A tryptophan marks one end of this site on peptide synthetase 2 from Streptomyces filamentosus, beside a small hydrophobic patch bordered by acidic side chains. All structures and binding effects described here are computed rather than measured, and may be mistaken.

Target sequence: MNPPEAVSTPSEVTAWITGQIAEFVNETPDRIAGDAPLTDHGLDSVSGVALCAQVEDRYGIEVDPELLWSVPTLNEFVQALMPQLADRT

Starting 90-residue minibinder: MSERRRRFNIEDALRILRRFLRKVIREIKELAKLDPEEARELLEELRRKRVKVRELYEEKGVREALEWYFEFLAEILKKVKEIREKLKKK

Backbone model:
């Protein structure tokens, strides 16, 4: 039984984005700490912009790259995205 | 079959860049309502720096040029916000 697609939870969004970051920086996902600065993982401005584009493609929203500079951590990045994700339905 | 899933996608980066540039220009134009001289100087700086972006692209390639340009645009936006904060204190 496959239920209708539900709104993504913060945990699900975090897990998916963690995987994308791990691929960009050649690490395993468990090396990506949600409460550490994104730059601590080796994400630069171009890879950060590429991440924004992947989030847009995955979730069908527009992601402002200024968000990467205004929130320092993955957890904060995800929290900033959640209102947009809720509004897309 | 190539392993391009970890490759930089230039078209995605350009999409985001163009939208970000439009935002920065819009913010400078809003600043012009409060400080038209500073806004003019920032718009001129944006125009001048297009030459540097082209030079970086020709010398170092697209990734280096985009990295520099995003950092530059972020710095300009920071300046706009700092000027606005100063004007609020007056």
């Amino acid at each position: 039984m496959n239920p209708p697609e539900a709104v993504s939870t913060p945990s699900e969004v975090t897990a998916w984005i963690t995987g994308q970051i791990a691929e960009f920086v050649n690490e395993t996902p468990d090396r990506i700490a949600g409460d550490a600065p994104l730059t601590d993982h080796g994400l630069d401005s171009v890879s950060g912009v590429a991440l924004c584009a992947q989030v847009e493609d995955r979730y069908g929203i527009e992601v402002d790259p200024e968000l990467l500079w205004s929130v320092p951590t993955l957890n904060e990045f995800v929290q900033a995205l959640m209102p947009q994700l809720a509004d897309r339905t | 079959m190539s392993e391009r899933r970890r490759r930089f996608n230039i078209e995605d980066a350009l999409r985001i860049l163009r939208r970000f540039l439009r935002k920065v220009i819009r913010e400078i134009k809003e600043l012009a309502k409060l400080d038209p001289e500073e806004a003019r100087e920032l718009l001129e700086e944006l125009r001048r720096k297009r030459v540097k972006v082209r030079e970086l692209y020709e010398e170092k390639g697209v990734r280096e040029a985009l990295e520099w340009y995003f950092e530059f645009l972020a710095e300009i936006l920071k300046k706009v916000k700092e000027i606005r904060e100063k004007l609020k204190k007056k």

The tryptophan is the target's W69, and the patch includes its V46, V49, A53 and P65. The binder covers this surface with I16 and F20 from helix 1 and F70 and A74 from helix 3, while its R15, R19, K23, R63 and K81 form salt bridges with the acidic border. Each step modifies the incumbent, the best design so far.

## Step 1: R15A, F70Y, E71Y

There is reason to expect that R15A, F70Y and E71Y together weaken binding. In the incumbent, R15 pairs with the target's E56 and D57, F70 rests against its V49 and W69, and E71 hydrogen-bonds to its S45. The variant cannot be placed on the target with confidence, so its contacts are unknown and any of the three changes could be responsible.

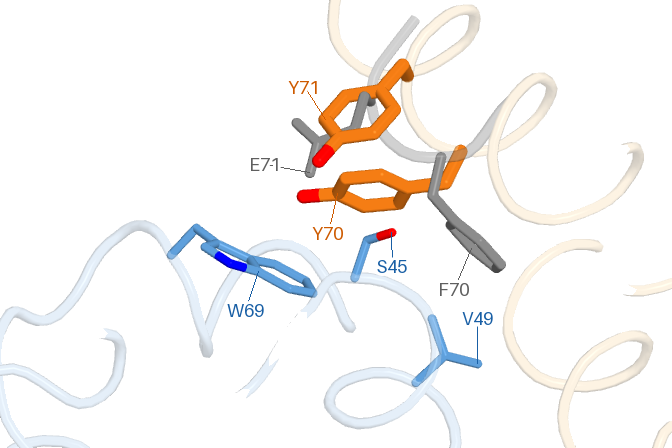
F70Y and E71Y near the target's S45, V49 and W69, with old side chains gray, new ones orange and target residues blue. Dashes in these pictures mark polar contacts in a single prediction; some don't hold up in repeat predictions, and the text doesn't count them.

## Step 2: I16M

As far as binding the target goes, I16M is predicted to be beneficial. Isoleucine at this helix 1 position touches the target's V49, A53 and P65; methionine keeps these and also reaches C52 and E56. Its longer, flexible chain probably fits the patch more fully. The binder's R19 and K23 also gain packing against the target's P65 and E66, respectively. This variant becomes the incumbent.

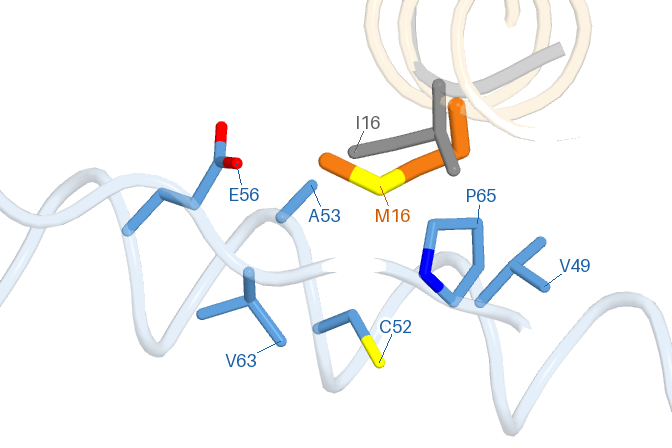
I16M with the target's V49, C52, A53, E56, V63 and P65.

## Step 3: F8L, R15E, L77P

With F8L, R15E and L77P in place, predicted binding is far weaker than for the incumbent. Beforehand, F8 in the binder's opening loop touches the target's V46, and L77 in helix 3 lies against its E66. No reliable complex emerges. Glutamate at 15 would face the acids that arginine pairs with, and proline tends to break helices, so there are several plausible causes.

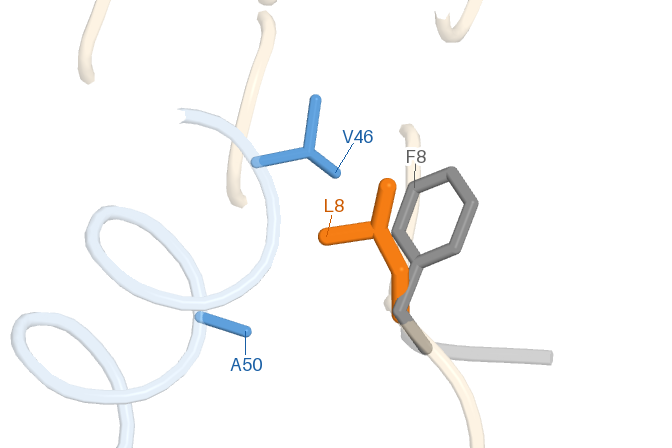
F8L beside the target's V46 and A50.

## Step 4: K78V

What K78V does, according to the prediction, is sharply reduce binding. K78, in helix 3, has no persistent contact with the target, yet the valine variant has no dependable binding position. The contacts do not explain this result.

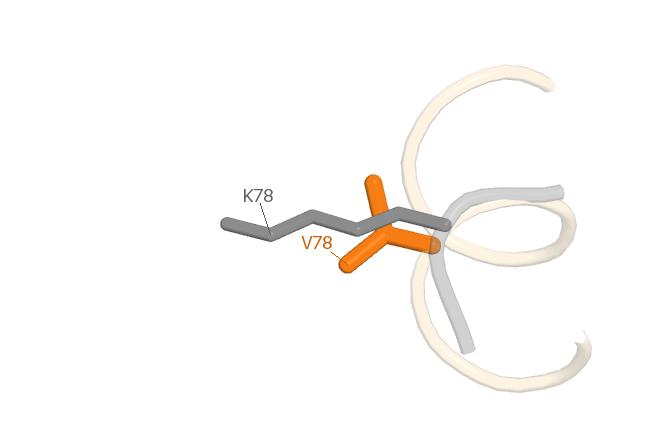
K78V, with no target residue near enough to draw.

## Step 5: F20M, P36G, L77G

The variant carrying F20M, P36G and L77G, modelled with the target, is seemingly a much weaker binder. The incumbent's F20 lies across the target's P65, E66 and W69, L77 also meets E66, and P36 in helix 2 makes no lasting contact. The new arrangement is uncertain. Two added glycines could loosen the helices, but their effect cannot be separated from the methionine's.

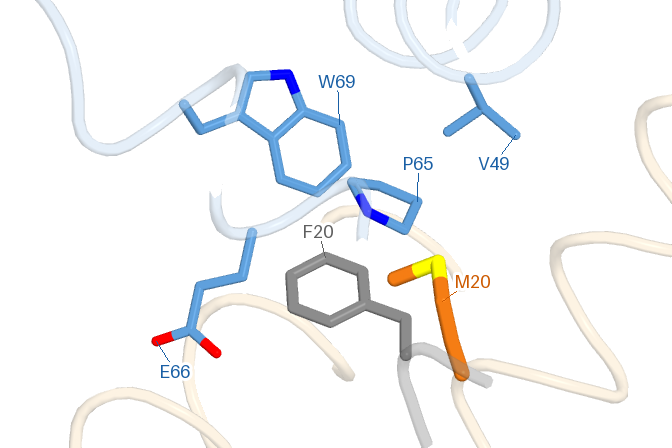
F20M with the target's V49, P65, E66 and W69.

## Step 6: S2P

There is reason to expect that S2P makes binding neither stronger nor weaker. Neither serine nor proline engages the target from this end of the opening loop. The binder's E67 stops packing against the target's V46, apparently at little cost, and the incumbent stays.

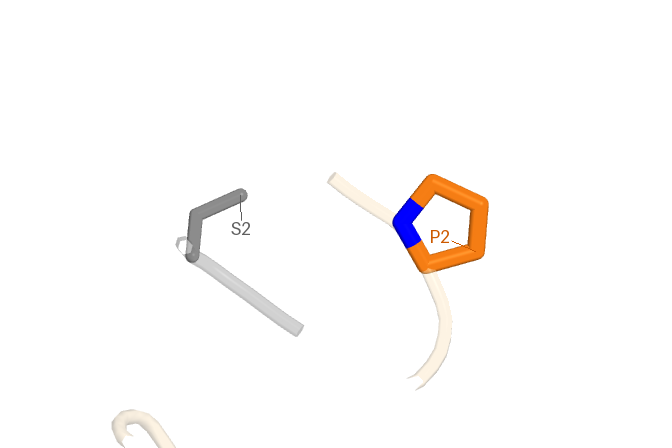
S2P, with the old binder overlaid on the new pose and no target residue near enough to draw.

## Step 7: R15L, F70H, A74G

For predicted binding, the combination of R15L, F70H and A74G is strongly detrimental, and it yields no trustworthy complex. Leucine cannot make R15's salt bridges or its hydrogen bond to the backbone of the target's A53. Histidine puts a more polar ring where F70 meets the target's V49 and W69, and glycine removes the methyl group that A74 sets against W69. Each could contribute.

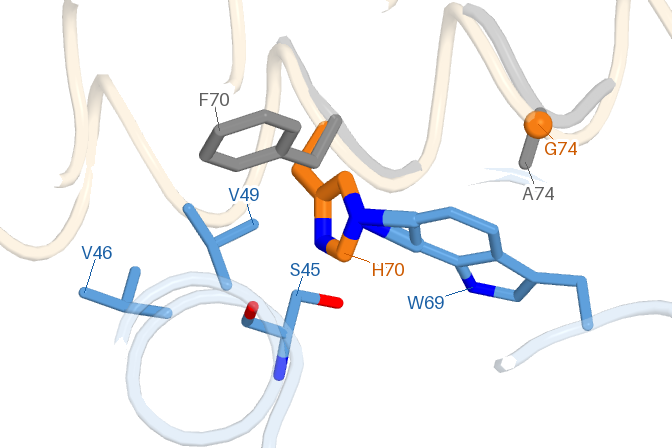
F70H and A74G near the target's S45, V46, V49 and W69.

## Step 8: A74G, L77Y

With A74G and L77Y in place, binding is expected to be far weaker than for the incumbent. The original residues sit one turn apart on helix 3, against the target's W69 and E66, respectively. Shrinking one and enlarging the other may spoil that fit, though the modelled complex is too uncertain to show it.

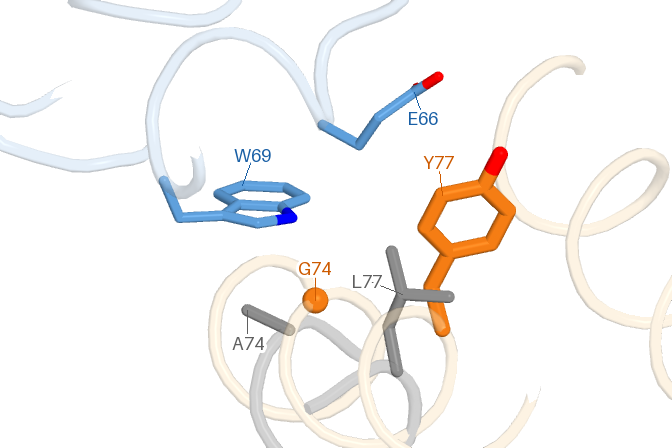
L77Y and A74G beside the target's E66 and W69.

## Step 9: R5Q

What R5Q does, in the model, is leave binding about as it was. Neither side chain holds a contact with the target from the opening loop, which may be why this charge is dispensable. Packing between the binder's E67 and the target's V46 lapses again. The substitution is not kept.

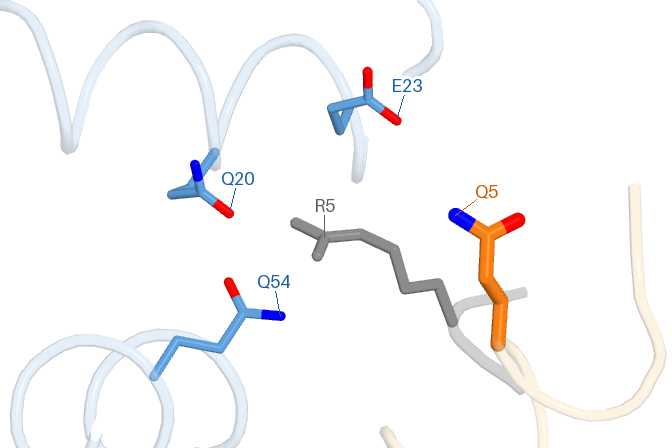
R5Q with the target's Q20, E23 and Q54.

## Step 10: A13V, K78V

The variant with A13V and K78V, modelled with the target, is seemingly a stronger binder. A13 in helix 1 makes no stable contact, whereas valine reaches the target's V46, V49 and A50. V78 stays out of the interface, and the binder's E67 and E71 lose packing against the target's V46 and S45, respectively.

This variant differs from that of step 4 only by A13V, which points to the added hydrophobic packing as the source of the gain. A13V is not tested without K78V, and both pass into the new incumbent.

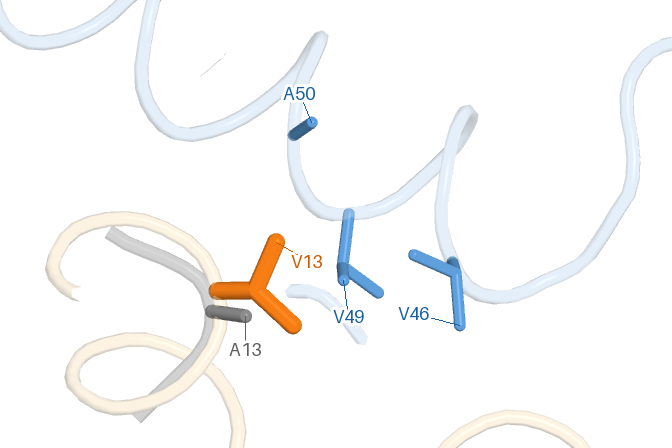
A13V with the target's V46, V49 and A50.

## Step 11: R19V, E67D, L77K

There is reason to expect that R19V, E67D and L77K together make binding much weaker. The incumbent's R19 pairs with the target's E56 and E62 and hydrogen-bonds to its V63 backbone, which a valine side chain cannot do. E67 hydrogen-bonds to the target's S45 and V46 backbone, which the shorter aspartate may not reach. Lysine could in principle pair with the target's E66, but without a credible complex none of these ideas can be checked.

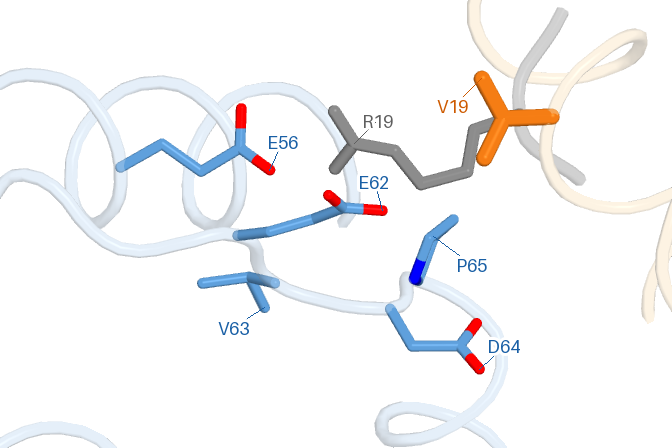
R19V, overlaid on the earlier design's pose, with the target's E56, E62, V63, D64 and P65.

## Step 12: L77G

As far as binding the target goes, L77G is predicted to be highly detrimental. Leucine's contact with the target's E66 disappears, and the losses spread: the binder's V13, R19 and F20 lose packing on the target's V49, P65 and W69, respectively. This suggests that leucine helps hold both helices in position. L77G could therefore be enough to account for step 5.

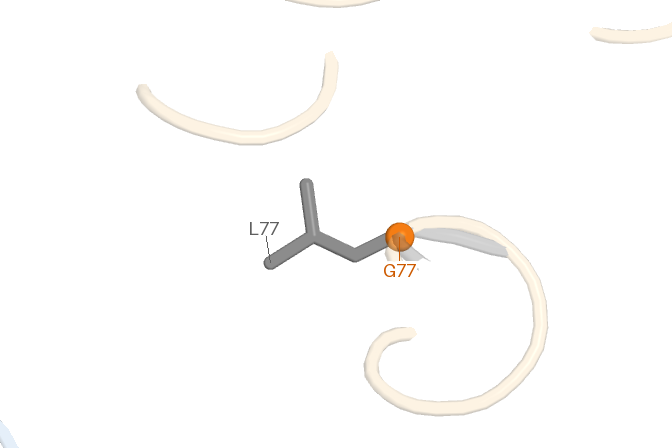
L77G, with the old binder overlaid on the new pose and no target residue near enough to draw.

## Step 13: F20H

With F20H in place, computed binding is far weaker than for the incumbent. Phenylalanine covers the target's P65, E66 and W69, while histidine only grazes D64 and E66. The binder's R19 also loses its packing on P65, and E67 loses contacts with the target's D44 and S45 backbone. A smaller, more polar ring seems a poor cover for proline and tryptophan.

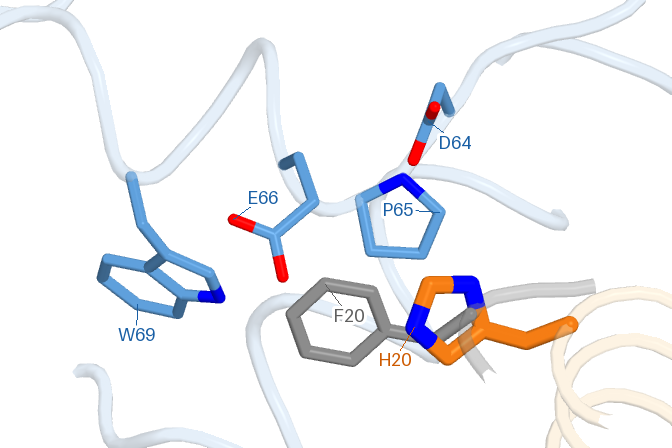
F20H with the target's D64, P65, E66 and W69.

## Step 14: F70Y

What F70Y does, in the prediction, is greatly reduce binding. Tyrosine keeps the contacts with the target's V49 and W69 and adds P65, and the binder's E67 regains V46. However, the binder's V13, R19 and F20 lose packing on the target's V49, P65 and E66, respectively. The hydroxyl may crowd a nonpolar space and displace helix 1, so a residue can touch more of the target while the whole fits less well.

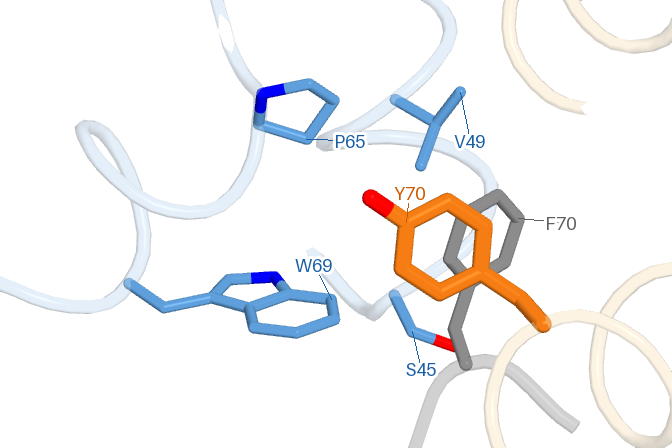
F70Y with the target's S45, V49, P65 and W69.

## Step 15: R7G, F8Y, F20M

The variant carrying R7G, F8Y and F20M, modelled with the target, is seemingly a stronger binder. In the opening loop, G7 brushes the target's F24 where arginine had no regular contact, and Y8 retains the contact with V46. M20 covers the target's P65, E66 and W69 as phenylalanine did, suggesting that a nonpolar chain can serve here without a ring.

The binder's E71 gains a hydrogen bond to W69, while K81 loses its salt bridge to E66. No single substitution can be credited, and all three are carried forward.

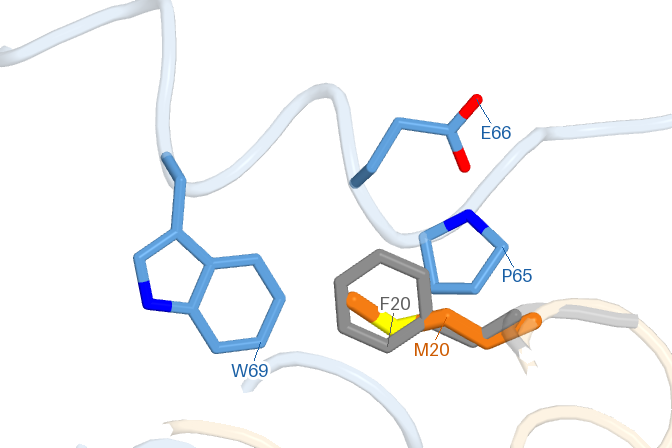
F20M with the target's P65, E66 and W69.

## Step 16: R6N, Y8V, M16W

There is reason to expect that R6N, Y8V and M16W together weaken binding greatly. In the incumbent, R6 has no settled contact, Y8 leans on the target's V46, and M16 fits among its V49, C52, A53, E56 and P65. Tryptophan may be too bulky there and valine too short at 8, but the variant has no convincing placement to test either explanation.

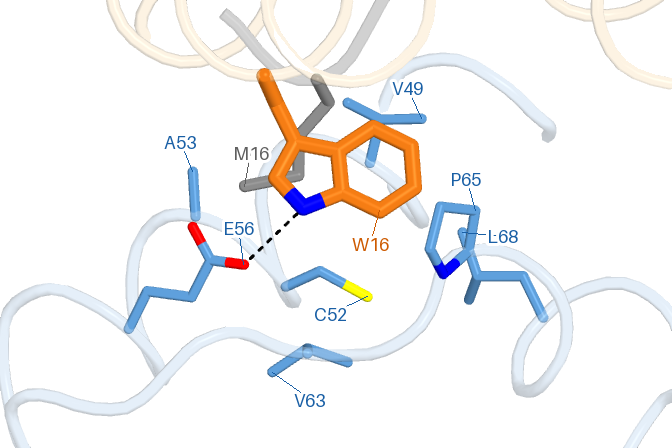
M16W with the target's V49, C52, A53, E56, V63, P65 and L68.

## What the target asks of a binder

The best design is that of step 15, carrying R7G, F8Y, A13V, I16M, F20M and K78V. It has a confidently modelled interface and is predicted to bind far better than the starting design.

Final sequence: MSERRRGYNIEDVLRMLRRMLRKVIREIKELAKLDPEEARELLEELRRKRVKVRELYEEKGVREALEWYFEFLAEILVKVKEIREKLKKK

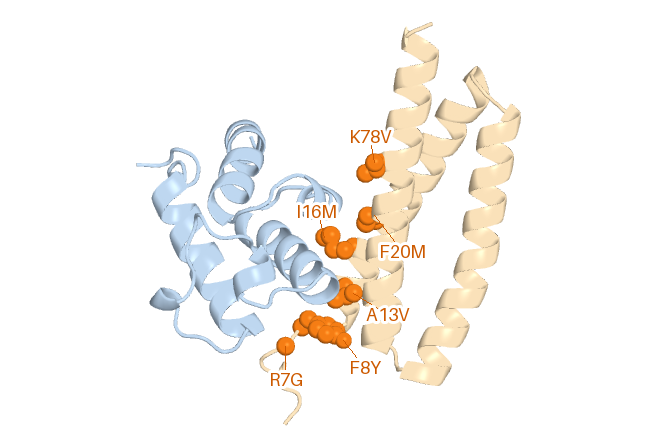
The final complex, with the target pale blue, the binder pale orange and side chains that differ from the start as orange spheres.

The predictions favor closely fitted nonpolar side chains over the target's patch from V46 to W69. On the binder, that means valine at 13, methionine in preference to isoleucine at 16, methionine or phenylalanine at 20, and phenylalanine at 70. Leucine at 77 supports the edge by the target's E66. The best design also keeps an aromatic residue at 8 and alanine at 74, although neither position is tested alone.

Around this core, the modelled binder meets the target's D44, E56, D57, E62 and E66 with the positive charges of R15, R19, K23 and R63. Its E67 and E71 supply hydrogen bonds around the target's S45 and W69. These are sensible to retain, but their individual worth is unresolved.

The predictions argue most clearly against histidine at binder position 20, tyrosine at 70 and glycine at 77, and against K78V without A13V. Positions 2 and 5 tolerate the substitutions tried, with no predicted gain.